# Reading edits to a nanobody against ribosomal protein bL17

The target is large ribosomal subunit protein bL17 from Moorella thermoacetica: MAYRKLGRLAGHRKMMLRNIVTSLLKHGKIETTELRAKELKSLAEKMITLGKRGDLHSRRQALAYLLDEDVVTKLFKEIGPRYADKNGGYTRIVKTGFRQGDGAPMVLIELV

The starting binder is a 122-residue nanobody (VHH): EVQLLESGGGEVQPGGSLRLSCAASGSTIGRYSMSWYRQAPGKQREWVSTIFTSGGADYAESVKGRFTISRDNAKNTLYLQMSSLRAEDTAVYYCARYPGDIVIVGGDVDYWGQGTLVTVKP

Here is the predicted structure of the unmutated complex.
């Protein structure tokens, strides 16, 4: 019983976050809880900063994190250059209401 | 089994209006975020609008101000009210259901309807 899941719960959370960041960069818009969106904002903006730098080291970091190589290509060819003249503020969070059941605050996070 | 059946498509003149319906069976649509997508001939399917479980809605820029998504949970039916229709709105319109609590707009859909054709003719 006590054999550990070897960080399985933390690994699940990390993989979920990687999937969601990959999807946000691919599709541009996600609805989720406010708490999760704030975490996604930080991670997605770090990825966008890598796309802005455009160097090989940044591309390798993005490849190591994002789960879709076509999304990495998009990040460096389209998304990064889109924000060449901004320092931060690449995403916005907009309230959409409250989830039925638990009343969790829900938001839309999107690339600006 | 979840089934989504669209209706209400047809021919309409520019500036006209149509209301599309999506009747659901095998699932309570109020528990899910629901969307409309459309596909014009020779083009990729594109996102049109989403209604979230929270009751909020979002729209593609090309339809904002002209289309309204809504649902009637008692009838288990999703609607798209379309007005000020243009020739570029001609497409097959699909109803879609999003899985789970996280909604990726334009992303993974777990059930699609069969589609209903809207034709806007000059």
């Amino acid at each position: 019983m006590a054999y550990r899941k070897l960080g399985r719960l933390a690994g699940h959370r990390k993989m979920m976050l990687r999937n969601i960041v990959t999807s946000l960069l691919k599709h541009g818009k996600i609805e989720t809880t406010e708490l999760r969106a704030k975490e996604l904002k930080s991670l997605a903006e770090k990825m966008i900063t890598l796309g802005k730098r455009g160097d090989l080291h940044s591309r390798r970091q993005a490849l190591a994190y994002l789960l879709d190589e076509d999304v990495v290509t998009k990040l460096f060819k389209e998304i990064g250059p889109r924000y060449a003249d901004k320092n931060g503020g690449y995403t916005r969070i907009v309230k959409t209401g409250f989830r039925q059941g638990d009343g969790a605050p829900m938001v839309l996070i999107e690339l600006v | 089994e979840v089934q989504l059946l669209e209706s209400g498509g047809g021919e309409v003149q520019p500036g006209g209006s149509l209301r599309l319906s999506c009747a659901a069976s095998g699932s309570t649509i109020g528990r899910y975020s629901m969307s409309w997508y459309r596909q014009a001939p020779g083009k990729q399917r594109e996102w049109v609008s989403t209604i979230f479980t929270s009751g909020g809605a979002d729209y593609a820029e090309s339809v904002k101000g002209r289309f309204t998504i809504s649902r009637d949970n008692a009838k288990n039916t999703l609607y798209l009210q379309m007005s000020s229709l243009r020739a570029e709105d001609t497409a097959v319109y699909y109803c879609a259901r999003y899985p789970g609590d996280i909604v990726i707009v334009g992303g993974d859909v777990d059930y699609w309807g069969q589609g209903t054709l809207v034709t806007v003719k000059p």

The site on the target combines helix residues I20, S23, H27 and R36, strand residues K29 to T32, T96 to R99, M106 and L108, and loop residue Q100. Numbering is sequential along each chain, with no antibody scheme.

All structures and binding outcomes here are computed, and none has been measured. Each candidate is made from the best design so far, called the reference, and its edits carry forward only if it does better. The first reference is the starting nanobody, which has no reliable predicted placement on the target.

## 1. F52L/I102V

Binder F52 lies in CDR2 and I102 in CDR3, neither with dependable contacts yet. Does F52L/I102V weaken or strengthen the predicted grip?

It weakens it. Both edits trim hydrophobic side chains, but neither design settles on the target, so contacts cannot explain the difference.

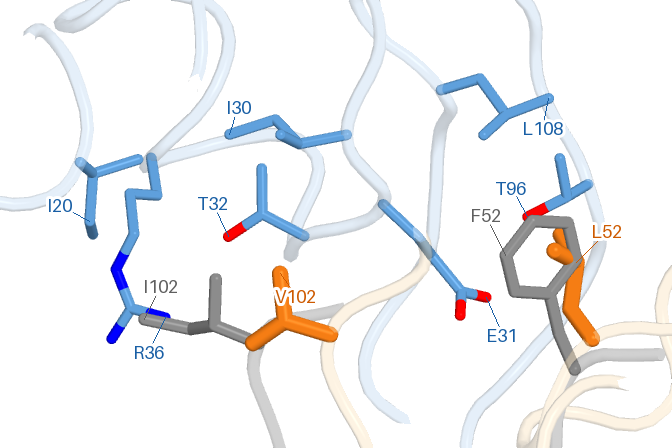
F52L/I102V is shown near target I20, E31, R36 and L108, with old side chains gray, new ones orange and target residues blue. Each close-up shows one of several predicted models, with close polar atoms joined by dashes; some don't hold up in repeat predictions, and the text doesn't count them.

## 2. G56S/D58Q

Binder G56 and D58, both in CDR2, also lack known partners. Is binding predicted to be tighter or looser after G56S/D58Q?

Tighter, and this becomes the reference. The nanobody now takes a defined position: S56 rests against target T96, while Q58 hydrogen-bonds to target K29 and lies against L108. Glutamine's longer, neutral side chain may suit this partly hydrophobic spot, and serine may steady the loop, though their effects cannot be separated.

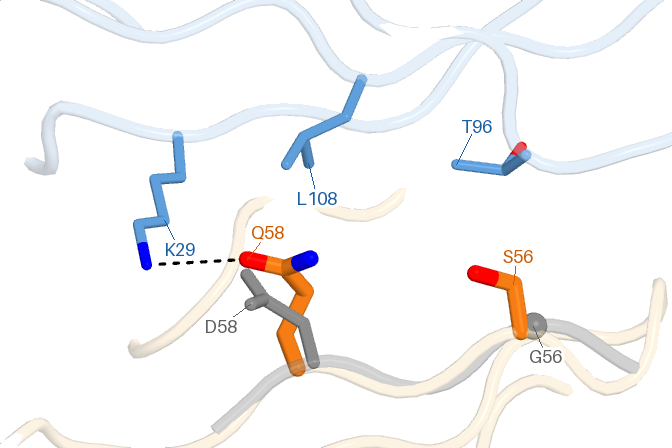
G56S/D58Q is shown with target K29, T96 and L108.

## 3. S33H/G107T

S33 in CDR1 grazes target E31, and G107 in CDR3 grazes target H27. What's the predicted binding verdict on S33H/G107T?

Unfavorable: much weaker binding, with no reliable placement. Both edits add bulk, so these lightly touching positions may have little spare room.

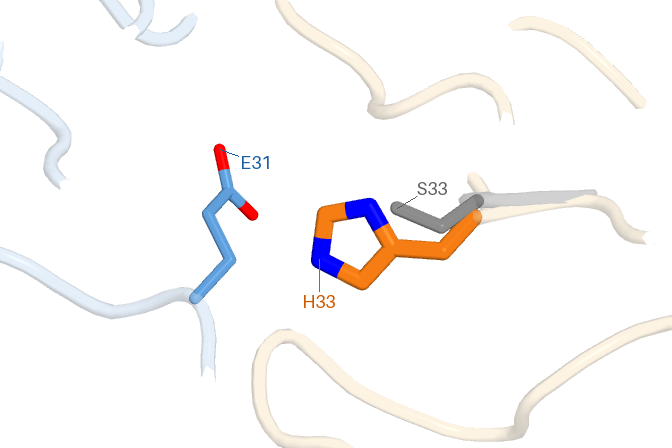
S33H is laid onto the reference pose beside target E31.

## 4. S54H/I104M

S54 in CDR2 hydrogen-bonds to the backbone of target T96 and touches G97. I104 in CDR3 nestles against target S23, H27 and I30. Does S54H/I104M strengthen or weaken the modelled grip?

It weakens it greatly, leaving the pose uncertain. Histidine may not fit where serine approaches the backbone, and flexible methionine may fill the hydrophobic contact less neatly.

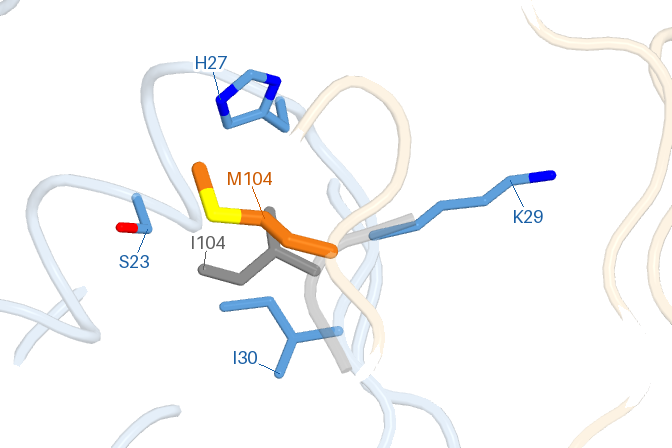
I104M is overlaid on the reference pose near target S23, H27 and I30.

## 5. V103K/G107S

V103 in CDR3 pairs its backbone with that of target E31, while binder G107 brushes target H27. Tighter or looser predicted binding after V103K/G107S?

Far looser, with no settled interface. Lysine could make the same backbone bond, but it favors an extended strand less than valine does. Losing glycine's flexibility may also matter.

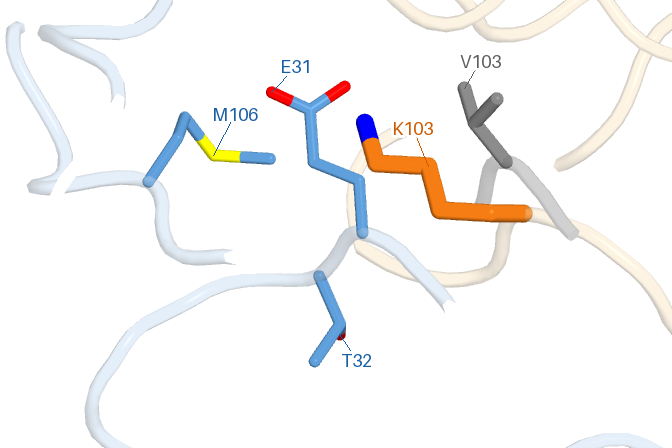
V103K appears with target E31, T32 and M106.

## 6. R31L/I104V

Binder R31 in CDR1 has no lasting contact, and I104 meets target S23, H27 and I30. What's the computed verdict on R31L/I104V?

Indifferent: no real change, so the reference stays. L31 just reaches target Q100, and V104 keeps isoleucine's partners. The smaller branched side chain appears sufficient for this patch.

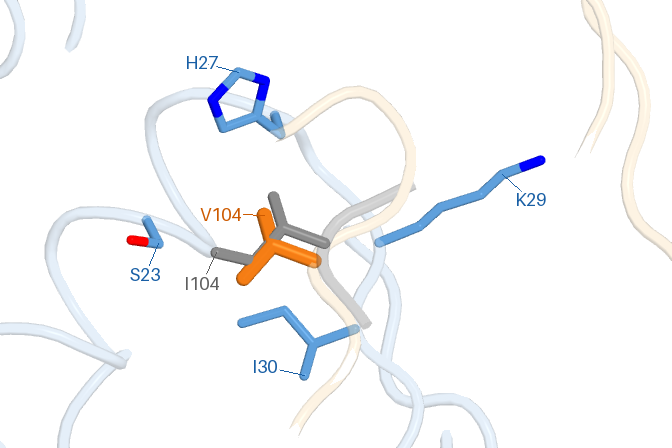
I104V is shown against target S23, H27 and I30.

## 7. F52Y/S54N/S56H/V103H

Binder F52 lies against target E31, T96 and L108. Binder S54 and S56 also meet T96, and V103 bonds to the target backbone. Is F52Y/S54N/S56H/V103H expected to weaken or strengthen the grip?

It weakens it sharply, and no dependable pose remains. Enlarging several CDR2 residues around target T96 may crowd that surface, while histidine at 103 may unsettle the backbone pairing.

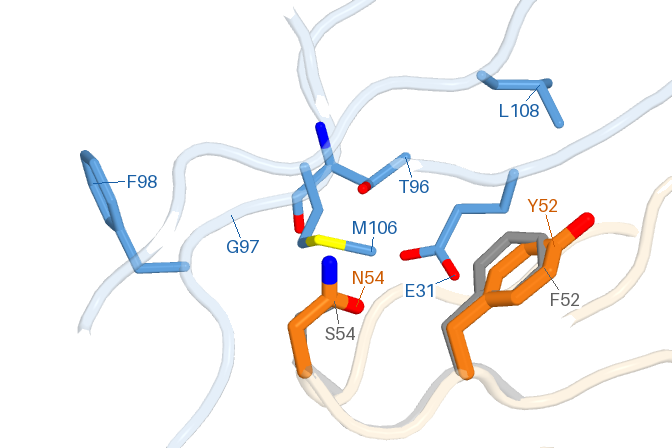
F52Y/S54N is laid onto the reference pose near target E31, T96, G97 and L108.

## 8. F52H/V103N

Binder F52 and V103 both meet target E31, through packing and backbone pairing respectively. Should we expect tighter or looser binding after F52H/V103N?

Much looser, with the placement unresolved. Both edits turn hydrophobic residues polar. Histidine may be a poor neighbor for target L108, and asparagine is generally a poor strand former.

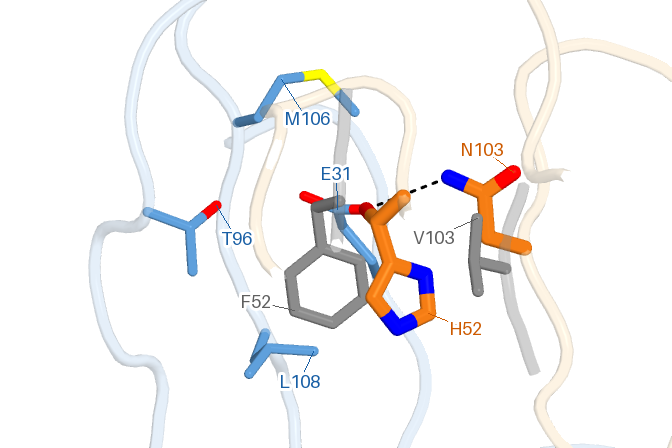
F52H/V103N appears with target E31, T96, M106 and L108.

## 9. F52R/I102H

Binder F52 covers target E31, T96 and L108, while I102 leans on target I20 and R36. What's the modelled binding verdict on F52R/I102H?

Unfavorable: far weaker, with no convincing pose. Burying charged or polar groups costs them their bonds to water, which these packing surfaces probably cannot repay.

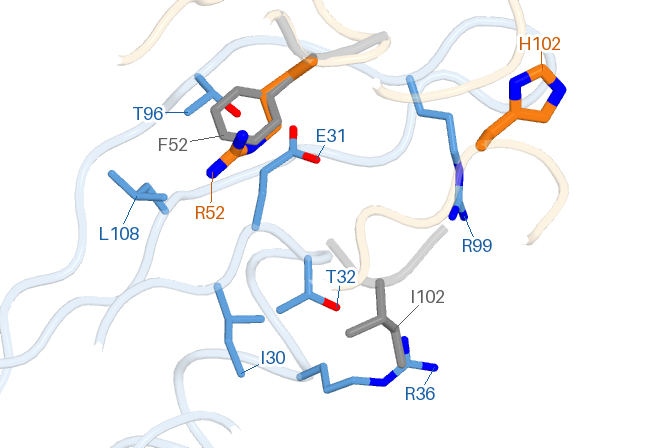
F52R/I102H is overlaid on the reference pose near target E31, R36, T96 and L108.

## 10. S33D/S54F/S56G/D101K

Binder S33 skims target E31, S54 and S56 meet target T96, and D101 in CDR3 forms a salt bridge with target R99. Does S33D/S54F/S56G/D101K strengthen or weaken the predicted grip?

It weakens it severely, and the interface is no longer defined. Like charges could repel at target E31 and R99, and phenylalanine cannot supply serine's side-chain hydrogen bond. Any of these may contribute.

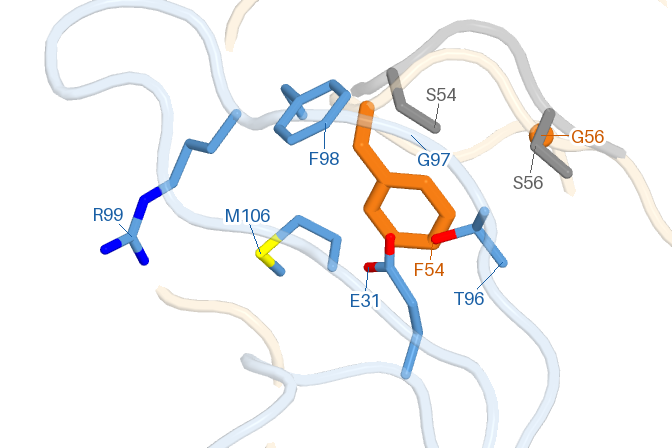
S54F/S56G is laid onto the reference pose beside target T96, G97 and M106.

## 11. I104V/V105I

Binder I104 touches target S23, H27 and I30. Its CDR3 neighbor V105 rests on target K29 and pairs with its backbone. Tighter or looser computed binding after I104V/V105I?

Tighter, and both edits enter the reference. The partners are unchanged, so contacts alone do not explain the gain. Since I104V was part of a neutral pair in candidate 6, the larger I105 may be responsible, perhaps by better covering the hydrocarbon stem of target K29.

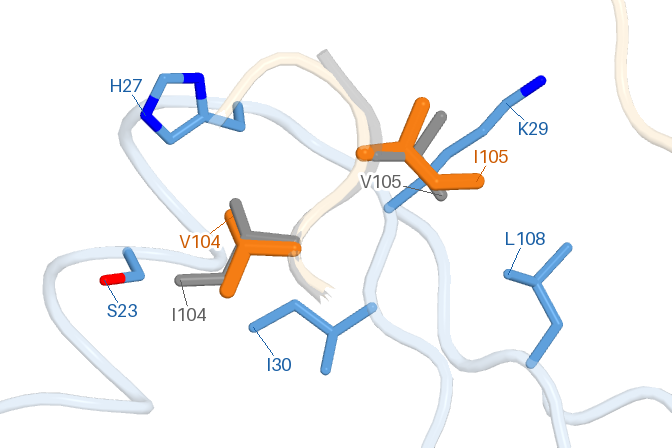
I104V/V105I is shown with target S23, H27, K29 and I30.

## 12. Q58Y/V104I

Binder Q58 hydrogen-bonds to target K29 and touches L108, while V104 sits on target S23, H27 and I30. What's the predicted verdict on Q58Y/V104I?

Unfavorable: much weaker binding, although the pose stays defined. Y58 lies against target K29 and L108 and hydrogen-bonds to E110, and I104 keeps valine's partners. Binder S56 gains a bond to the backbone of target T96, while D101 loses its packing against target R99. These contacts do not readily explain so large a drop, and they show that new hydrogen bonds need not improve a design.

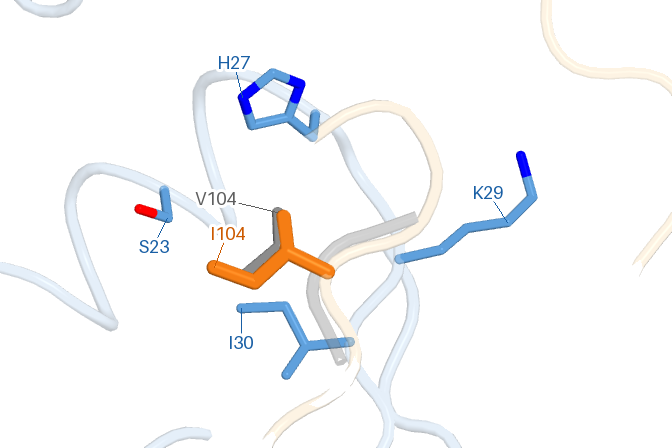
V104I appears beside target S23, H27 and I30.

## 13. Q58Y/D101I/I102L/I105V

Binder Q58 and I105 engage target K29, D101 pairs with target R99, and I102 touches target I20 and R36. Does Q58Y/D101I/I102L/I105V weaken or strengthen the modelled grip?

It weakens it greatly, with no trustworthy placement. Removing the salt bridge's acid is one plausible cause, but this candidate also repeats Q58Y and reverses V105I.

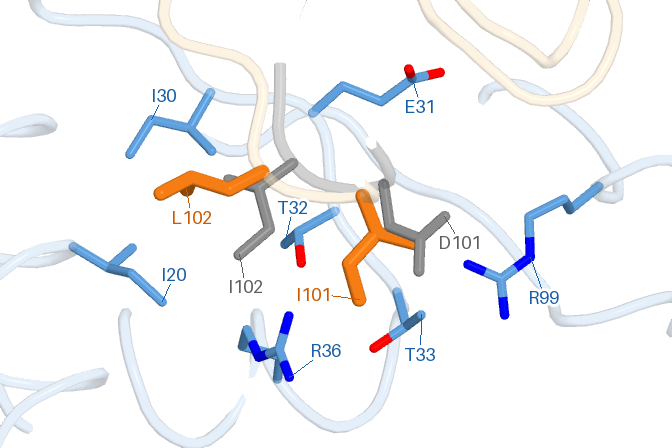
D101I/I102L is shown with target I20, R36 and R99.

## 14. S54D/D101R/V103N/V104I

Binder S54 and V103 bond to the target backbone, D101 pairs with target R99, and V104 meets the patch around target I30. Tighter or looser predicted binding after S54D/D101R/V103N/V104I?

Far looser, and the pose becomes uncertain. Arginine at 101 would face another arginine, and aspartate at 54 lacks serine's hydrogen-bond donor, though neither effect is isolated.

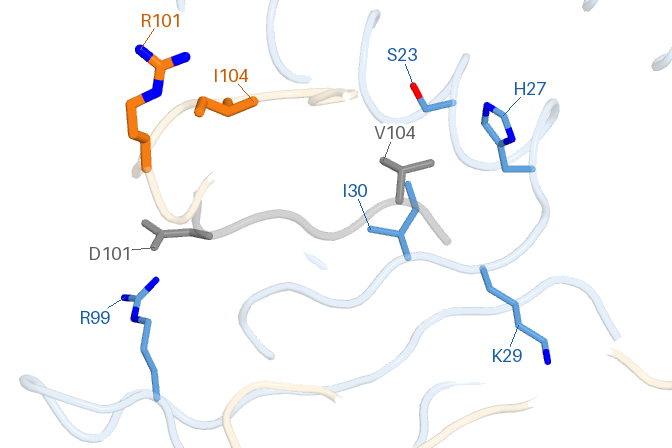
D101R/V104I is overlaid on the reference pose near target S23, H27, I30 and R99.

## 15. R31L/S33G/S54T/I102V

Binder R31 has no stable partner, S33 brushes target E31, S54 meets target T96 and G97, and I102 meets target I20 and R36. What's the computed binding verdict on R31L/S33G/S54T/I102V?

Unfavorable: much weaker, without a settled pose. Threonine keeps the hydroxyl at 54, but its extra methyl may crowd the target backbone. The accompanying edits leave that explanation tentative.

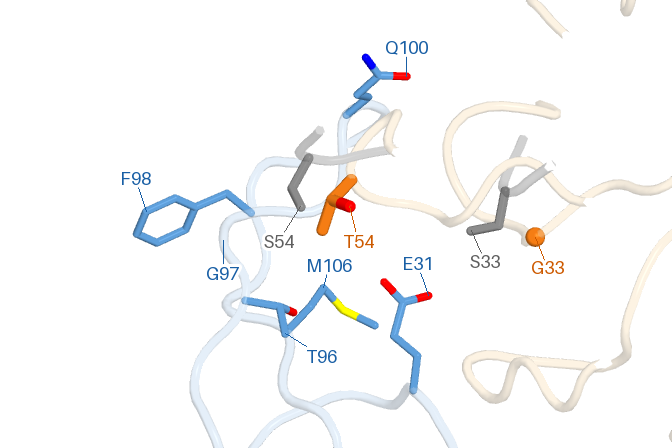
S33G/S54T appears with target E31, T96, G97 and M106.

## 16. D101L/G107N

Binder D101 lies against target R99 in a salt bridge, and G107 skims target H27. Is D101L/G107N expected to strengthen or weaken the grip?

It weakens it sharply, leaving no reliable interface. Leucine cannot replace the charge pairing, and asparagine may disturb a loop shape that glycine allows.

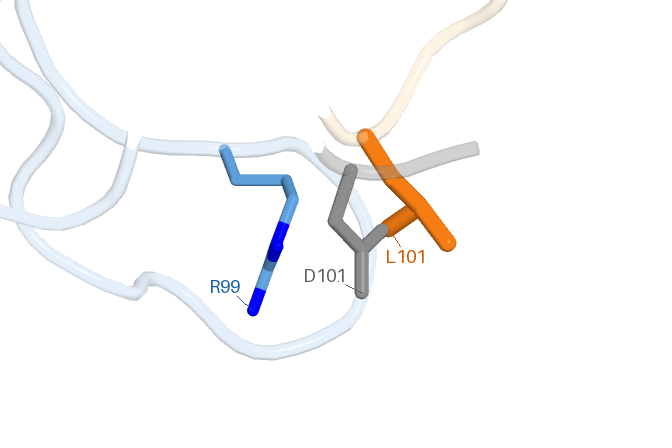
D101L is shown beside target R99.

## 17. S54R/S56G/V104L/I105V

Binder S54 and S56 contact target T96, V104 meets target S23, H27 and I30, and I105 runs along target K29. Tighter or looser modelled binding after S54R/S56G/V104L/I105V?

Much looser, with no clear placement. Arginine is probably too large at 54, and leucine changes the branching at 104. The other edits undo parts of earlier gains.

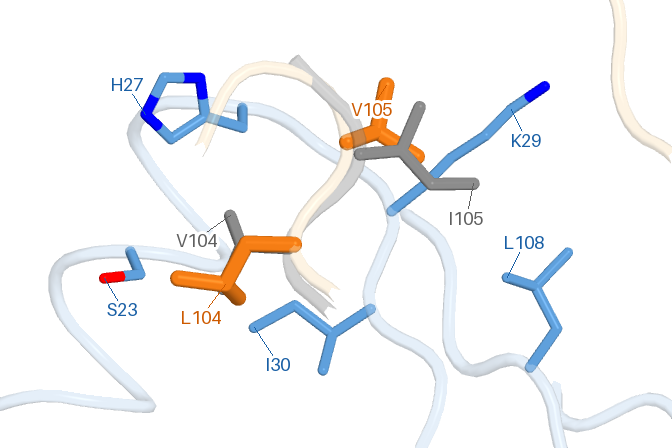
V104L/I105V is laid onto the reference pose near target S23, H27, K29 and I30.

## 18. S33G/F52L/P99T/I102V

Binder S33 grazes target E31, F52 now touches target E31 and T96, and I102 meets target I20 and R36. Binder P99 in CDR3 has no lasting contact. What's the predicted verdict on S33G/F52L/P99T/I102V?

Favorable: much stronger binding, and this becomes the reference. L52 reaches target L108 as well as E31 and T96, V102 keeps its partners, and G33 and T99 make no steady contact. The unedited binder T53 now packs against target E31 and hydrogen-bonds to it through backbone and side chain. Binder S56 and D101 lose their packing against target T96 and R99, respectively.

Smaller side chains may let CDR2 settle closer, and removing proline may relax CDR3. No edit is isolated, and F52L/I102V did worse in candidate 1, so the surrounding sequence appears to matter.

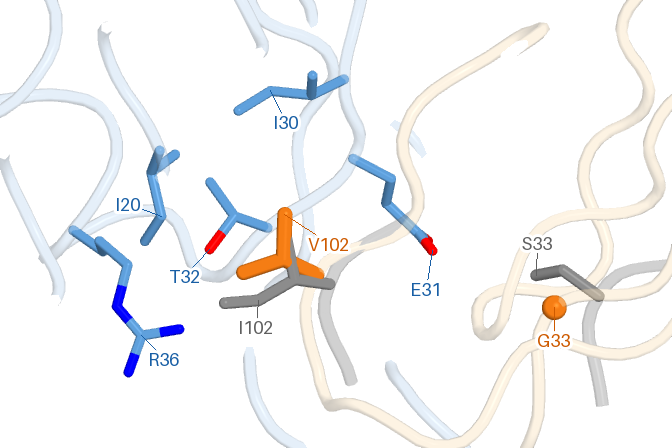
S33G/I102V is shown with target I20, E31 and R36.

## 19. T53H/V102M/V104W/I105R

T53 in CDR2 bonds to target E31 and touches R99. Binder V102, V104 and I105 cover the target surface from I20 and R36 across I30 to K29. Does T53H/V102M/V104W/I105R weaken or strengthen the predicted grip?

It weakens it greatly, and no dependable pose remains. Every edit swaps a compact, beta-branched residue for a longer or bulkier one, probably disrupting both the close fit and the strand pairing.

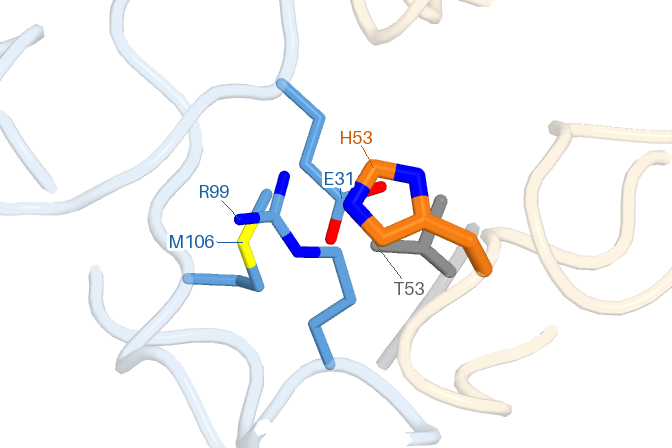
T53H appears with target E31, R99 and M106.

## What this target wants

Candidate 18 is the best design overall, with far better predicted binding than the start. It carries S33G/F52L/G56S/D58Q/P99T/I102V/I104V/V105I.

Its sequence is: EVQLLESGGGEVQPGGSLRLSCAASGSTIGRYGMSWYRQAPGKQREWVSTILTSGSAQYAESVKGRFTISRDNAKNTLYLQMSSLRAEDTAVYYCARYTGDVVVIGGDVDYWGQGTLVTVKP

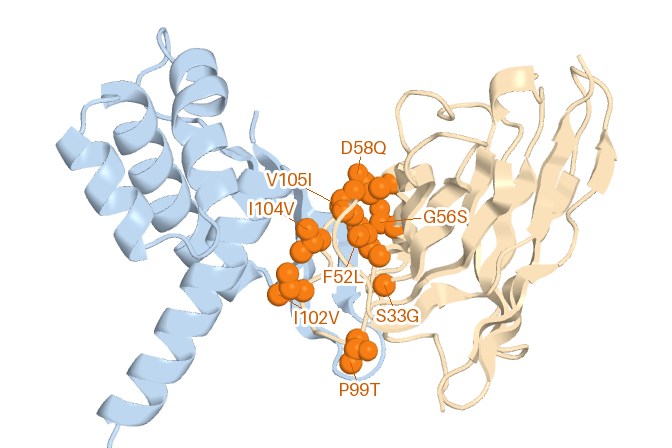
The whole complex shows the target in pale blue and the binder in pale orange, with side chains that differ from the start as orange spheres.

In CDR3, the predictions favor an extended run of beta-branched hydrophobic residues. Binder V103 and I105 pair with the backbone of target E31 and K29. Binder V102 covers target I20 and R36, and V104 covers target S23, H27 and I30. An acid looks useful at binder 101, whose salt bridge is with target R36 in this design and R99 in earlier ones.

In CDR2, they favor a hydrophobic residue such as leucine at 52 and small hydroxyl side chains at 53 and 54. Both hydroxyl residues hydrogen-bond to target E31, and S54 also bonds to target T96. Amides complete the interface, with binder Q58 bonding to target K29 and framework N73 to target Q100.

The predictions disfavor candidates that enlarge binder S54 or G107, put polar residues at 52, 102 or 103, remove the acid at 101, or place tyrosine at 58 or long side chains at 104. Because every edit came with others, these warnings apply most firmly to the combinations tried.